Student: A tyrosine on the target has several binder side chains gathered around it. It belongs to a haloacid dehalogenase-like hydrolase from Saccharospirillum salsuginis, and the binder is a 68-residue minibinder.

The target, possibly one domain of the protein: MKLMVFDLDTALCQSSAMEGLALCQAVEDLTGTPPSMDAPPVFTQFTSAVATLLGREPTSEEVDVVRARFSVHLRRQMMIRTGVIDLNVRLIETMNRLMGRRDTVVGLVSSCCSRVMQLKARSMGLVIDAVPSATLDDGEDLFDILNAIRTRVKRSYGFRFREATLVADAVWQPAAERSGFDWVAPSEFPVSGVSVDAPASRKSLV

The starting design: MDADDFDELHRRHRLEYLEKLIETGIRFVRAKGREAARSGSEAAVEALRATYEEYARQILLVAELIAE

Predicted complex (target, then binder):
């Protein structure tokens, strides 16, 4: 029995440019001035990304404002920039094959908050509401997110899986190793044989 | 949990996923249909056709694996 976890943001799609822009716009809403630097492509902790763009530590009220505005701007970007998100169609098809298997439980993670993850999945045409998931709402860093998905799967099935794999960007690798996941880069994960006629990638629909 | 209890629970979760995949496919195909109707472009009609084929294939694949 295997646990297979996919990162929505870096394995099933590539959305870091859109997320970075939305975060910069959210910080601008707070300060009235565009940040002088770009958002990190993948942030490990939301508060830290906000602090980087502000050039100082935000208050908890400031983080809450930016988080709310981030969701608004990300939805706007998805609606305006149809096709900015590159979907990994072959990996999505492989995930669907794993979802059908008797010997595999599939989970999803995102370094975004749950609201943003839901917005992305809706735009991508992905099922997430019947799949165990964890997000930035489940902790302060990527390690907390991985512990949350393990806890949720254990609660659902009554045991901790000994074999667990995370398919995600290399930024997840230290957290994966701490959490007992075998880490695999999305480009290195086998996408063998489901359909040779399926497109390798496609743009999302908004 | 014994192996039979796990298999039954996991089969129910896989069927729930299939139901949600069908629902999602219908919603996404309808969205592509509205875009094709609004634009009338050959590209939008092709995107509709490709989206329908993709979801139909994925649904059948998942269903066949559950049936095994």
């Amino acid at each position: 029995m295997k646990l297979m976890v996919f990162d929505l943001d870096t394995a099933l799609c590539q959305s870091s440019a859109m997320e970075g822009l939305a975060l910069c716009q959210a910080v601008e809403d707070l300060t009235g001035t565009p940040p002088s630097m770009d958002a990190p492509p993948v942030f490990t902790q939301f508060t830290s990304a906000v602090a980087t763009l502000l050039g100082r530590e935000p208050t908890s009220e400031e983080v809450d404002v930016v988080r709310a505005r981030f969701s608004v701007h990300l939805r706007r970007q998805m609606m305006i920039r149809t096709g900015v998100i590159d979907l990994n169609v072959r990996l999505i098809e492989t995930m669907n094959r794993l979802m059908g298997r008797r010997d595999t439980v599939v989970g999803l993670v995102s370094s975004c908050c749950s609201r943003v993850m839901q917005l992305k999945a809706r735009s991508m045409g992905l099922v997430i509401d019947a799949v165990p998931s964890a997000t930035l709402d489940d902790g302060e860093d990527l390690f907390d997110i991985l512990n949350a998905i393990r806890t949720r799967v254990k609660r659902s099935y009554g045991f901790r899986f000994r074999e667990a794999t995370l398919v995600a960007d290399a930024v997840w690798q230290p957290a994966a190793e701490r959490s007992g996941f075998d880490w695999v880069a999305p480009s290195e994960f086998p996408v063998s044989g489901v359909s040779v006629d399926a497109p390798a990638s496609r743009k999302s629909l908004v | 949990m014994d192996a039979d209890d796990f298999d039954e629970l996991h089969r129910r979760h896989r069927l729930e996923y299939l139901e949600k995949l069908i629902e999602t496919g219908i919603r996404f195909v309808r969205a592509k249909g509205r875009e094709a109707a609004r634009s009338g472009s050959e590209a939008a009609v092709e995107a509709l056709r490709a989206t329908y084929e993709e979801y139909a294939r994925q649904i059948l694949l998942v269903a066949e694996l559950i049936a095994e």

How does the binder sit there?

Tutor: That tyrosine is Y157, and the binder's first helix meets it through F6, L9, H10 and H13 before running past the target's V127 and G125. The second helix lies along the target helix bearing E93 and N96. All structures and binding changes here are computational predictions, not observations. Each trial is compared with the parent, the best design so far.

Student: What does V62Q, in the second helix, do?

Tutor: It ranks lower, so the starting design remains the parent. Valine rests against the target's N96, while glutamine hydrogen-bonds to the backbone of N96 and G100. Meanwhile the binder's R14 loses the target's M99, and its F28 loses M124 and L205. The new bonds may not repay the cost of fitting a longer, polar side chain here.

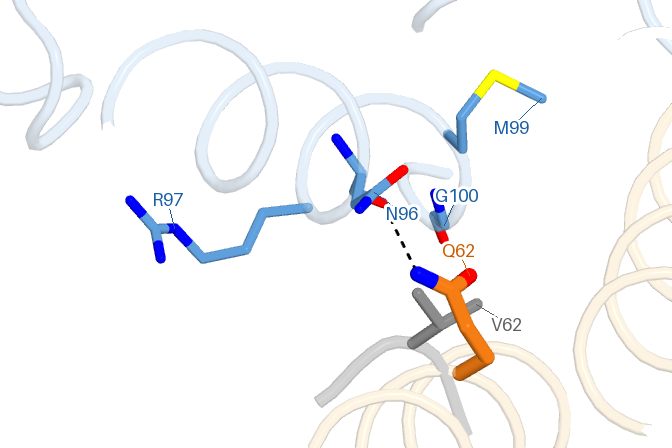
V62Q near the target's N96 and G100, with the old side chain gray, the new one orange and target residues blue. In every panel, a dashed line is a polar contact in that particular model; the text goes by what most predictions agree on, which may be fewer bonds.

Student: And A44D, in the same helix?

Tutor: It is predicted to bind better and becomes the parent. Alanine has no lasting contact, but aspartate forms a salt bridge with the target's R81. The binder's K32 and E35 also gain hydrogen bonds to the target's T82, although its E54 loses a salt bridge to R202. The added charge plausibly draws this end of the binder toward the target.

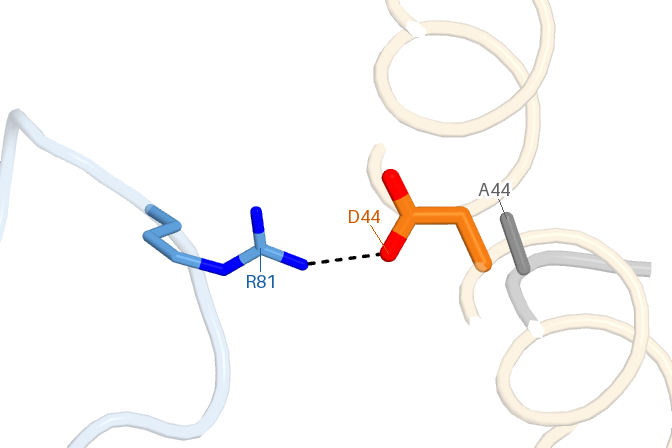
A44D with the target's R81.

Student: What about F28E, in the first helix?

Tutor: It is inferior by the score and is dropped. Phenylalanine covers the target's T82, S123, M124 and G125, whereas glutamate only grazes R122. The binder's K32 and E35 lose their bonds to T82 as well. A nearby positive charge seems a poor replacement for the surface a ring can cover.

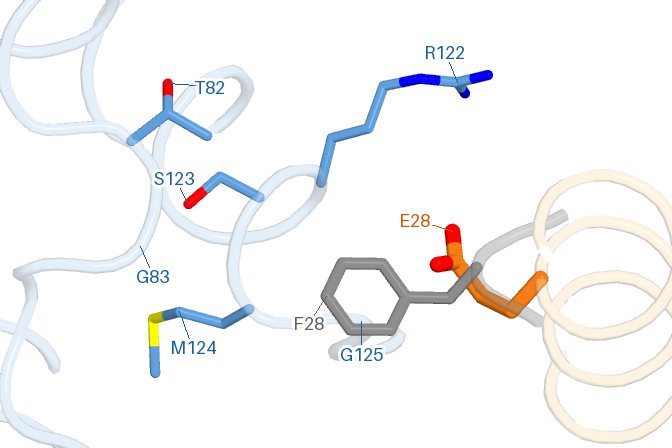
F28E with the target's T82 and R122 through G125.

Student: How do R57H and V62T fare together in the second helix?

Tutor: They rank far lower, and neither is kept. Histidine, shorter and mostly uncharged, gives up arginine's salt bridge to the target's E93. Threonine is about valine's size but more polar, and only brushes the target's N96 and G100. The binder's K20 and T24 lose contacts too. Both substitutions weaken the hold on one target helix, but their shares of the loss cannot be separated.

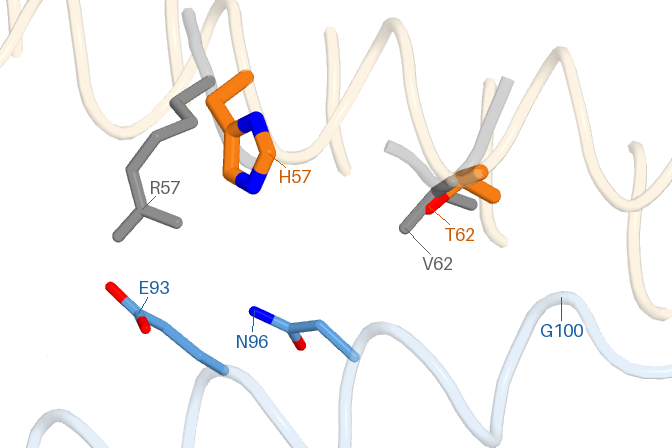
R57H and V62T with the target's E93, N96 and G100.

Student: What happens with E54W and L65G, also in that helix?

Tutor: The pair is computed to be favorable, and both join A44D in the parent. E54 has no stable partner by now, while tryptophan lies against the target's V89 and I92, nonpolar side chains that suit a large ring. Glycine surrenders leucine's contact with the target's R97 and scarcely reaches G100.

The binder's Q58 and L61 now engage the target's E93, and its I66 makes a backbone hydrogen bond with G100, though the first helix sheds some contacts, including H10's bond to Y157. The ring may bury new surface, and glycine may let the helix settle closer, but neither is tested alone.

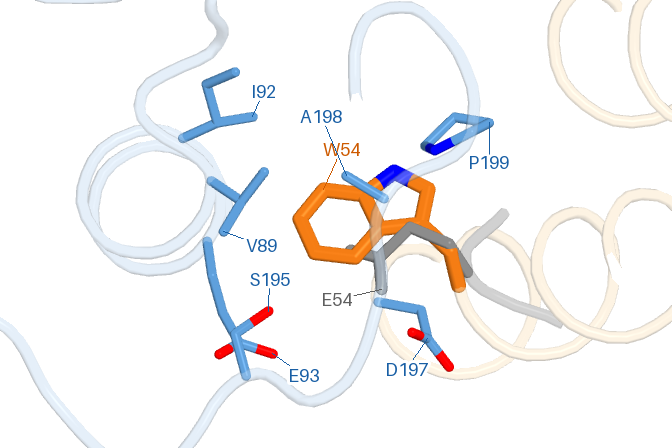
E54W with the target's V89, I92 and E93.

Student: What comes of H13W with K20A, in the first helix?

Tutor: That design is predicted to bind worse and is set aside. Histidine both touches and hydrogen-bonds to the target's Y157. Tryptophan leaves it for the target's A130, which the binder's E16 no longer contacts. Alanine at 20 still meets the target's V127, as lysine does. The lost tyrosine contact is the likelier cause, though the substitutions come together.

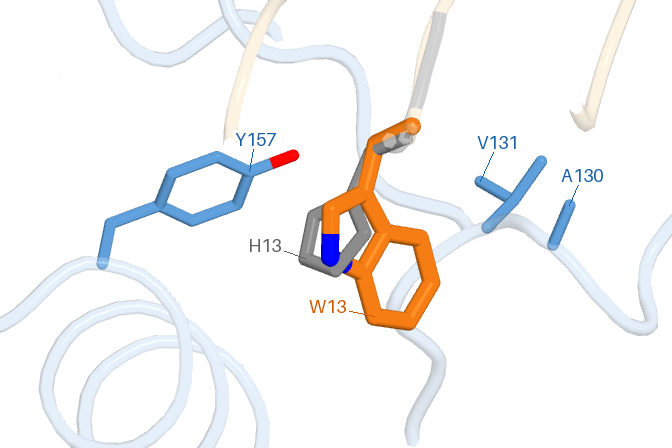
H13W with the target's A130, V131 and Y157.

Student: And F6A with I66M, near opposite ends of the binder?

Tutor: They rank about level with the parent, which stays. Phenylalanine lies against the target's M1, Y157 and F159, while alanine only skims the last two. Methionine keeps the backbone bond to the target's G100 and adds some contact there. Gains could be offsetting losses, or both substitutions could matter little.

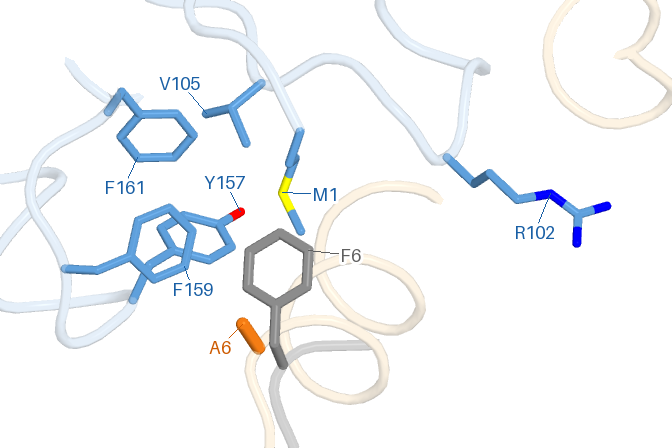
F6A with the target's M1, Y157 and F159.

Student: What about H10Q and K32F, both in the first helix?

Tutor: The combination is computed to be unfavorable, so it is not carried forward. Glutamine keeps histidine's hydrogen bonds to the backbone of the target's R101 and T104 and adds one to Y157, but loses contact with V105. Phenylalanine settles against the target's L205, which lysine hardly reaches. The binder's R14 also comes away from the target's R101 and R102. Looser packing around that loop may outweigh the gains, but neither substitution can be singled out.

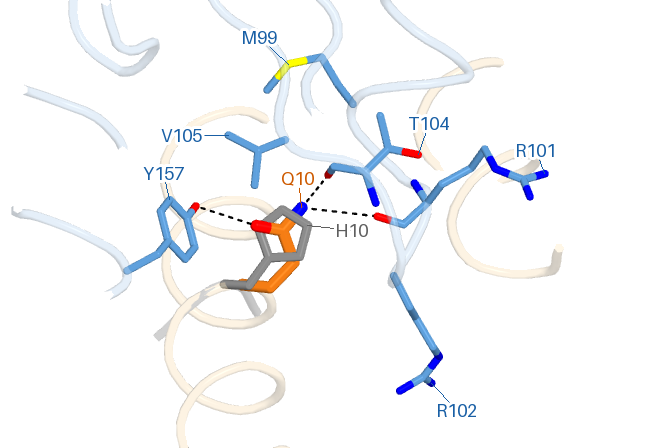
H10Q with the target's R101, R102, T104, V105 and Y157.

Student: How does D7E, in the first helix, do alongside I66M?

Tutor: The score is essentially unchanged, as is the parent. Aspartate has no persistent contact in this parent, and the longer glutamate just reaches the target's R102. Methionine again keeps the bond to the target's G100, which makes sense because that bond uses only backbone. The binder's K20 gains a salt bridge to the target's D129, with no net benefit.

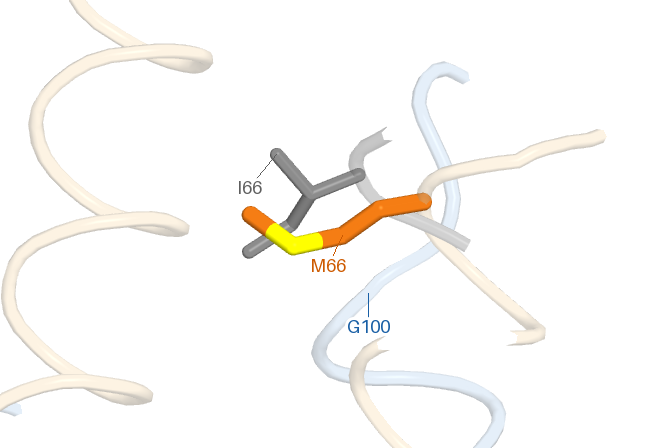
I66M with the target's G100.

Student: And A31R, farther along the first helix?

Tutor: It is computed to be neutral and is not kept. Neither alanine nor arginine holds a contact with the target, so the added charge probably sits in solvent.

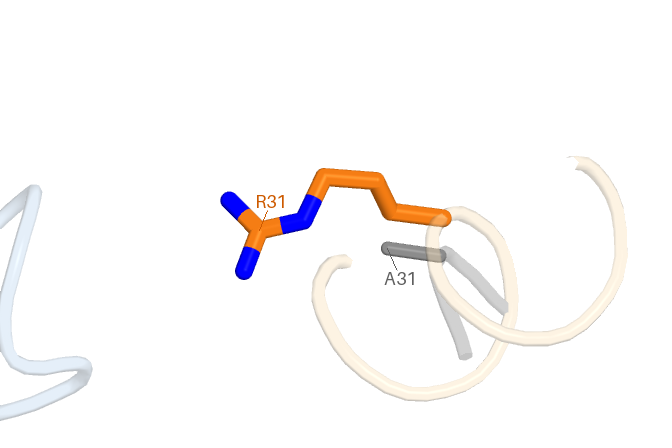
A31R, with no target residue close enough to be drawn.

Student: What if F6A accompanies A31R?

Tutor: Predicted binding is about the same, and the parent stands. Arginine only brushes the target's V206. Alanine retains faint contact with the target's M1, Y157 and F159, while the binder's H10 picks up contact with that M1 and a hydrogen bond to Y157.

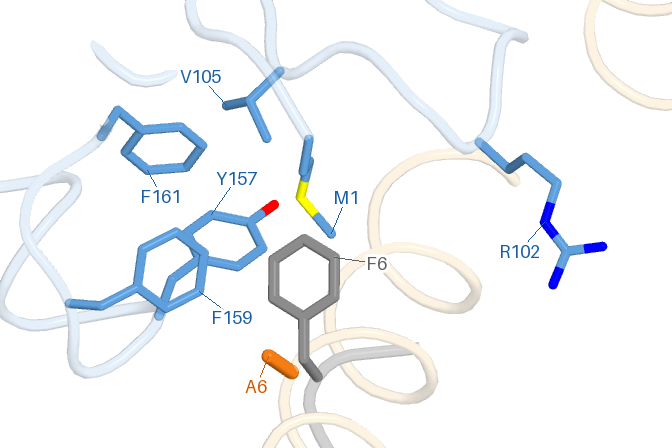
F6A with the target's M1, V105, Y157 and F159.

Student: What does F6A do by itself?

Tutor: It ranks about equal too, and is not adopted. The ring's contacts fade as before, and the binder's H10 again engages the target's M1 and Y157, perhaps compensating. With no other substitution to mask a loss, this shows that F6 is dispensable in the prediction, however well placed it looks.

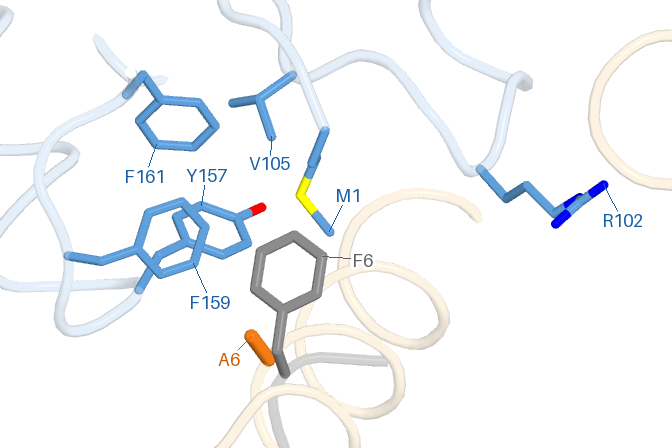
F6A alone, with the target's M1, Y157 and F159.

Student: What about A3R with K20A, in the first helix?

Tutor: They are neither superior nor inferior by the score, so the parent is retained. Position 3 goes from no lasting contact to a glancing one with the target's M1, and alanine at 20 still meets the target's V127. The binder's E16 loses the target's A130, just as it does with H13W and K20A. That points further toward H13W as the cause of the earlier drop, though it remains an inference.

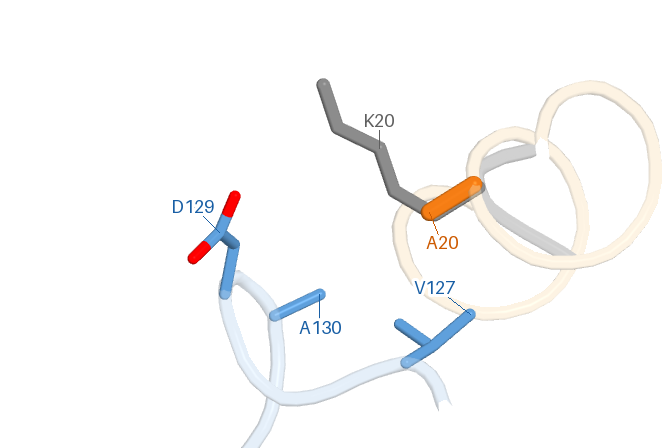
K20A with the target's V127, D129 and A130.

Student: And L9V, in the same helix?

Tutor: It is predicted to bind about as well as the parent, which stays. Valine leans on the target's Y157 as leucine does, so a smaller nonpolar side chain seems sufficient. The binder's F6 gains contacts with the target's V105 and F161, and its H10 bonds to Y157, without lifting the rank.

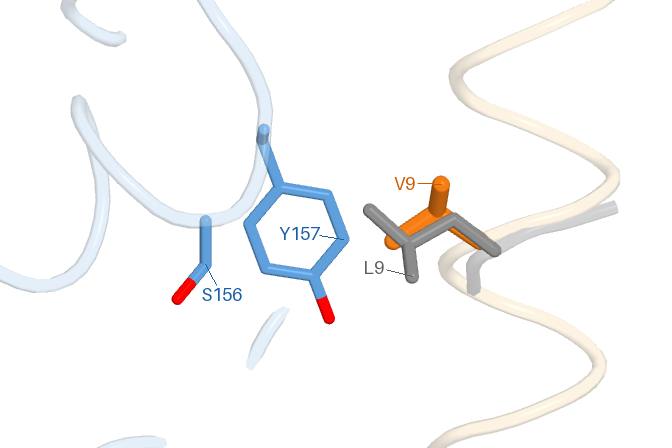
L9V with the target's S156 and Y157.

Student: What does R49N do in the second helix?

Tutor: The rank hardly moves, and the substitution is left out. Neither side chain makes a sustained contact with the target, so there is apparently little to lose with the charge.

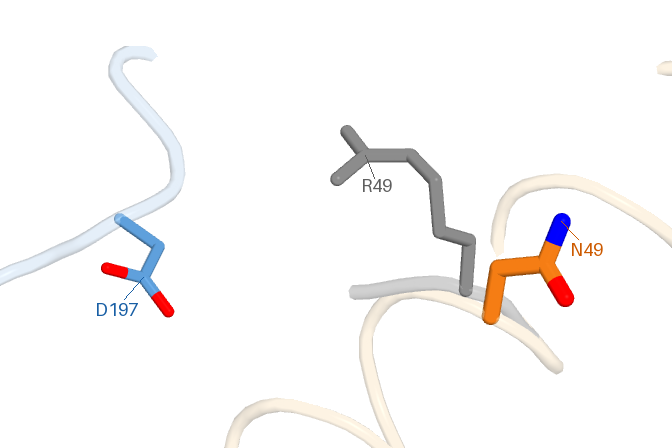
R49N with the target's D197.

Student: Which design is best overall?

Tutor: The one carrying A44D, E54W and L65G. It ranks higher than the start, and its interface is confidently predicted.

Its sequence: MDADDFDELHRRHRLEYLEKLIETGIRFVRAKGREAARSGSEADVEALRATYEWYARQILLVAEGIAE

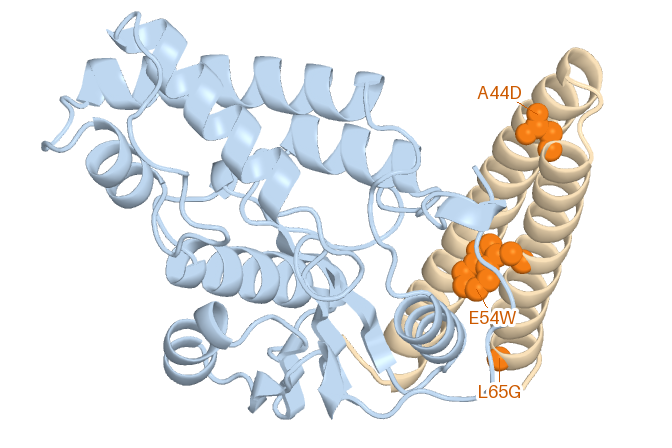
The final complex, with the target pale blue, the binder pale orange and side chains that differ from the start as orange spheres.

Student: So what does this target want from a binder?

Tutor: Along the second helix, the predictions favor a large nonpolar ring at 54 against the target's V89 and I92, together with glycine at 65. They favor keeping arginine at 57 for the target's E93 and a compact nonpolar residue at 62 against N96. Aspartate at 44 helps when introduced, although its salt bridge to the target's R81 is absent from the final model.

Along the first helix, they favor keeping histidine at 10 by the target's R101 to V105, histidine at 13 against Y157, and phenylalanine at 28 over G125. The evidence for 10, 13, 54, 57 and 65 comes only from paired substitutions. The binder's R14, Y17, Y55 and Q58 also make hydrogen bonds across the interface but are never varied, while positions 6, 9, 31 and 49 tolerate the replacements tried.

The predictions argue against an acid at 28, polar side chains at 62 and probably a bulky ring at 13. They also discourage chasing an extra hydrogen bond at the cost of close packing nearby.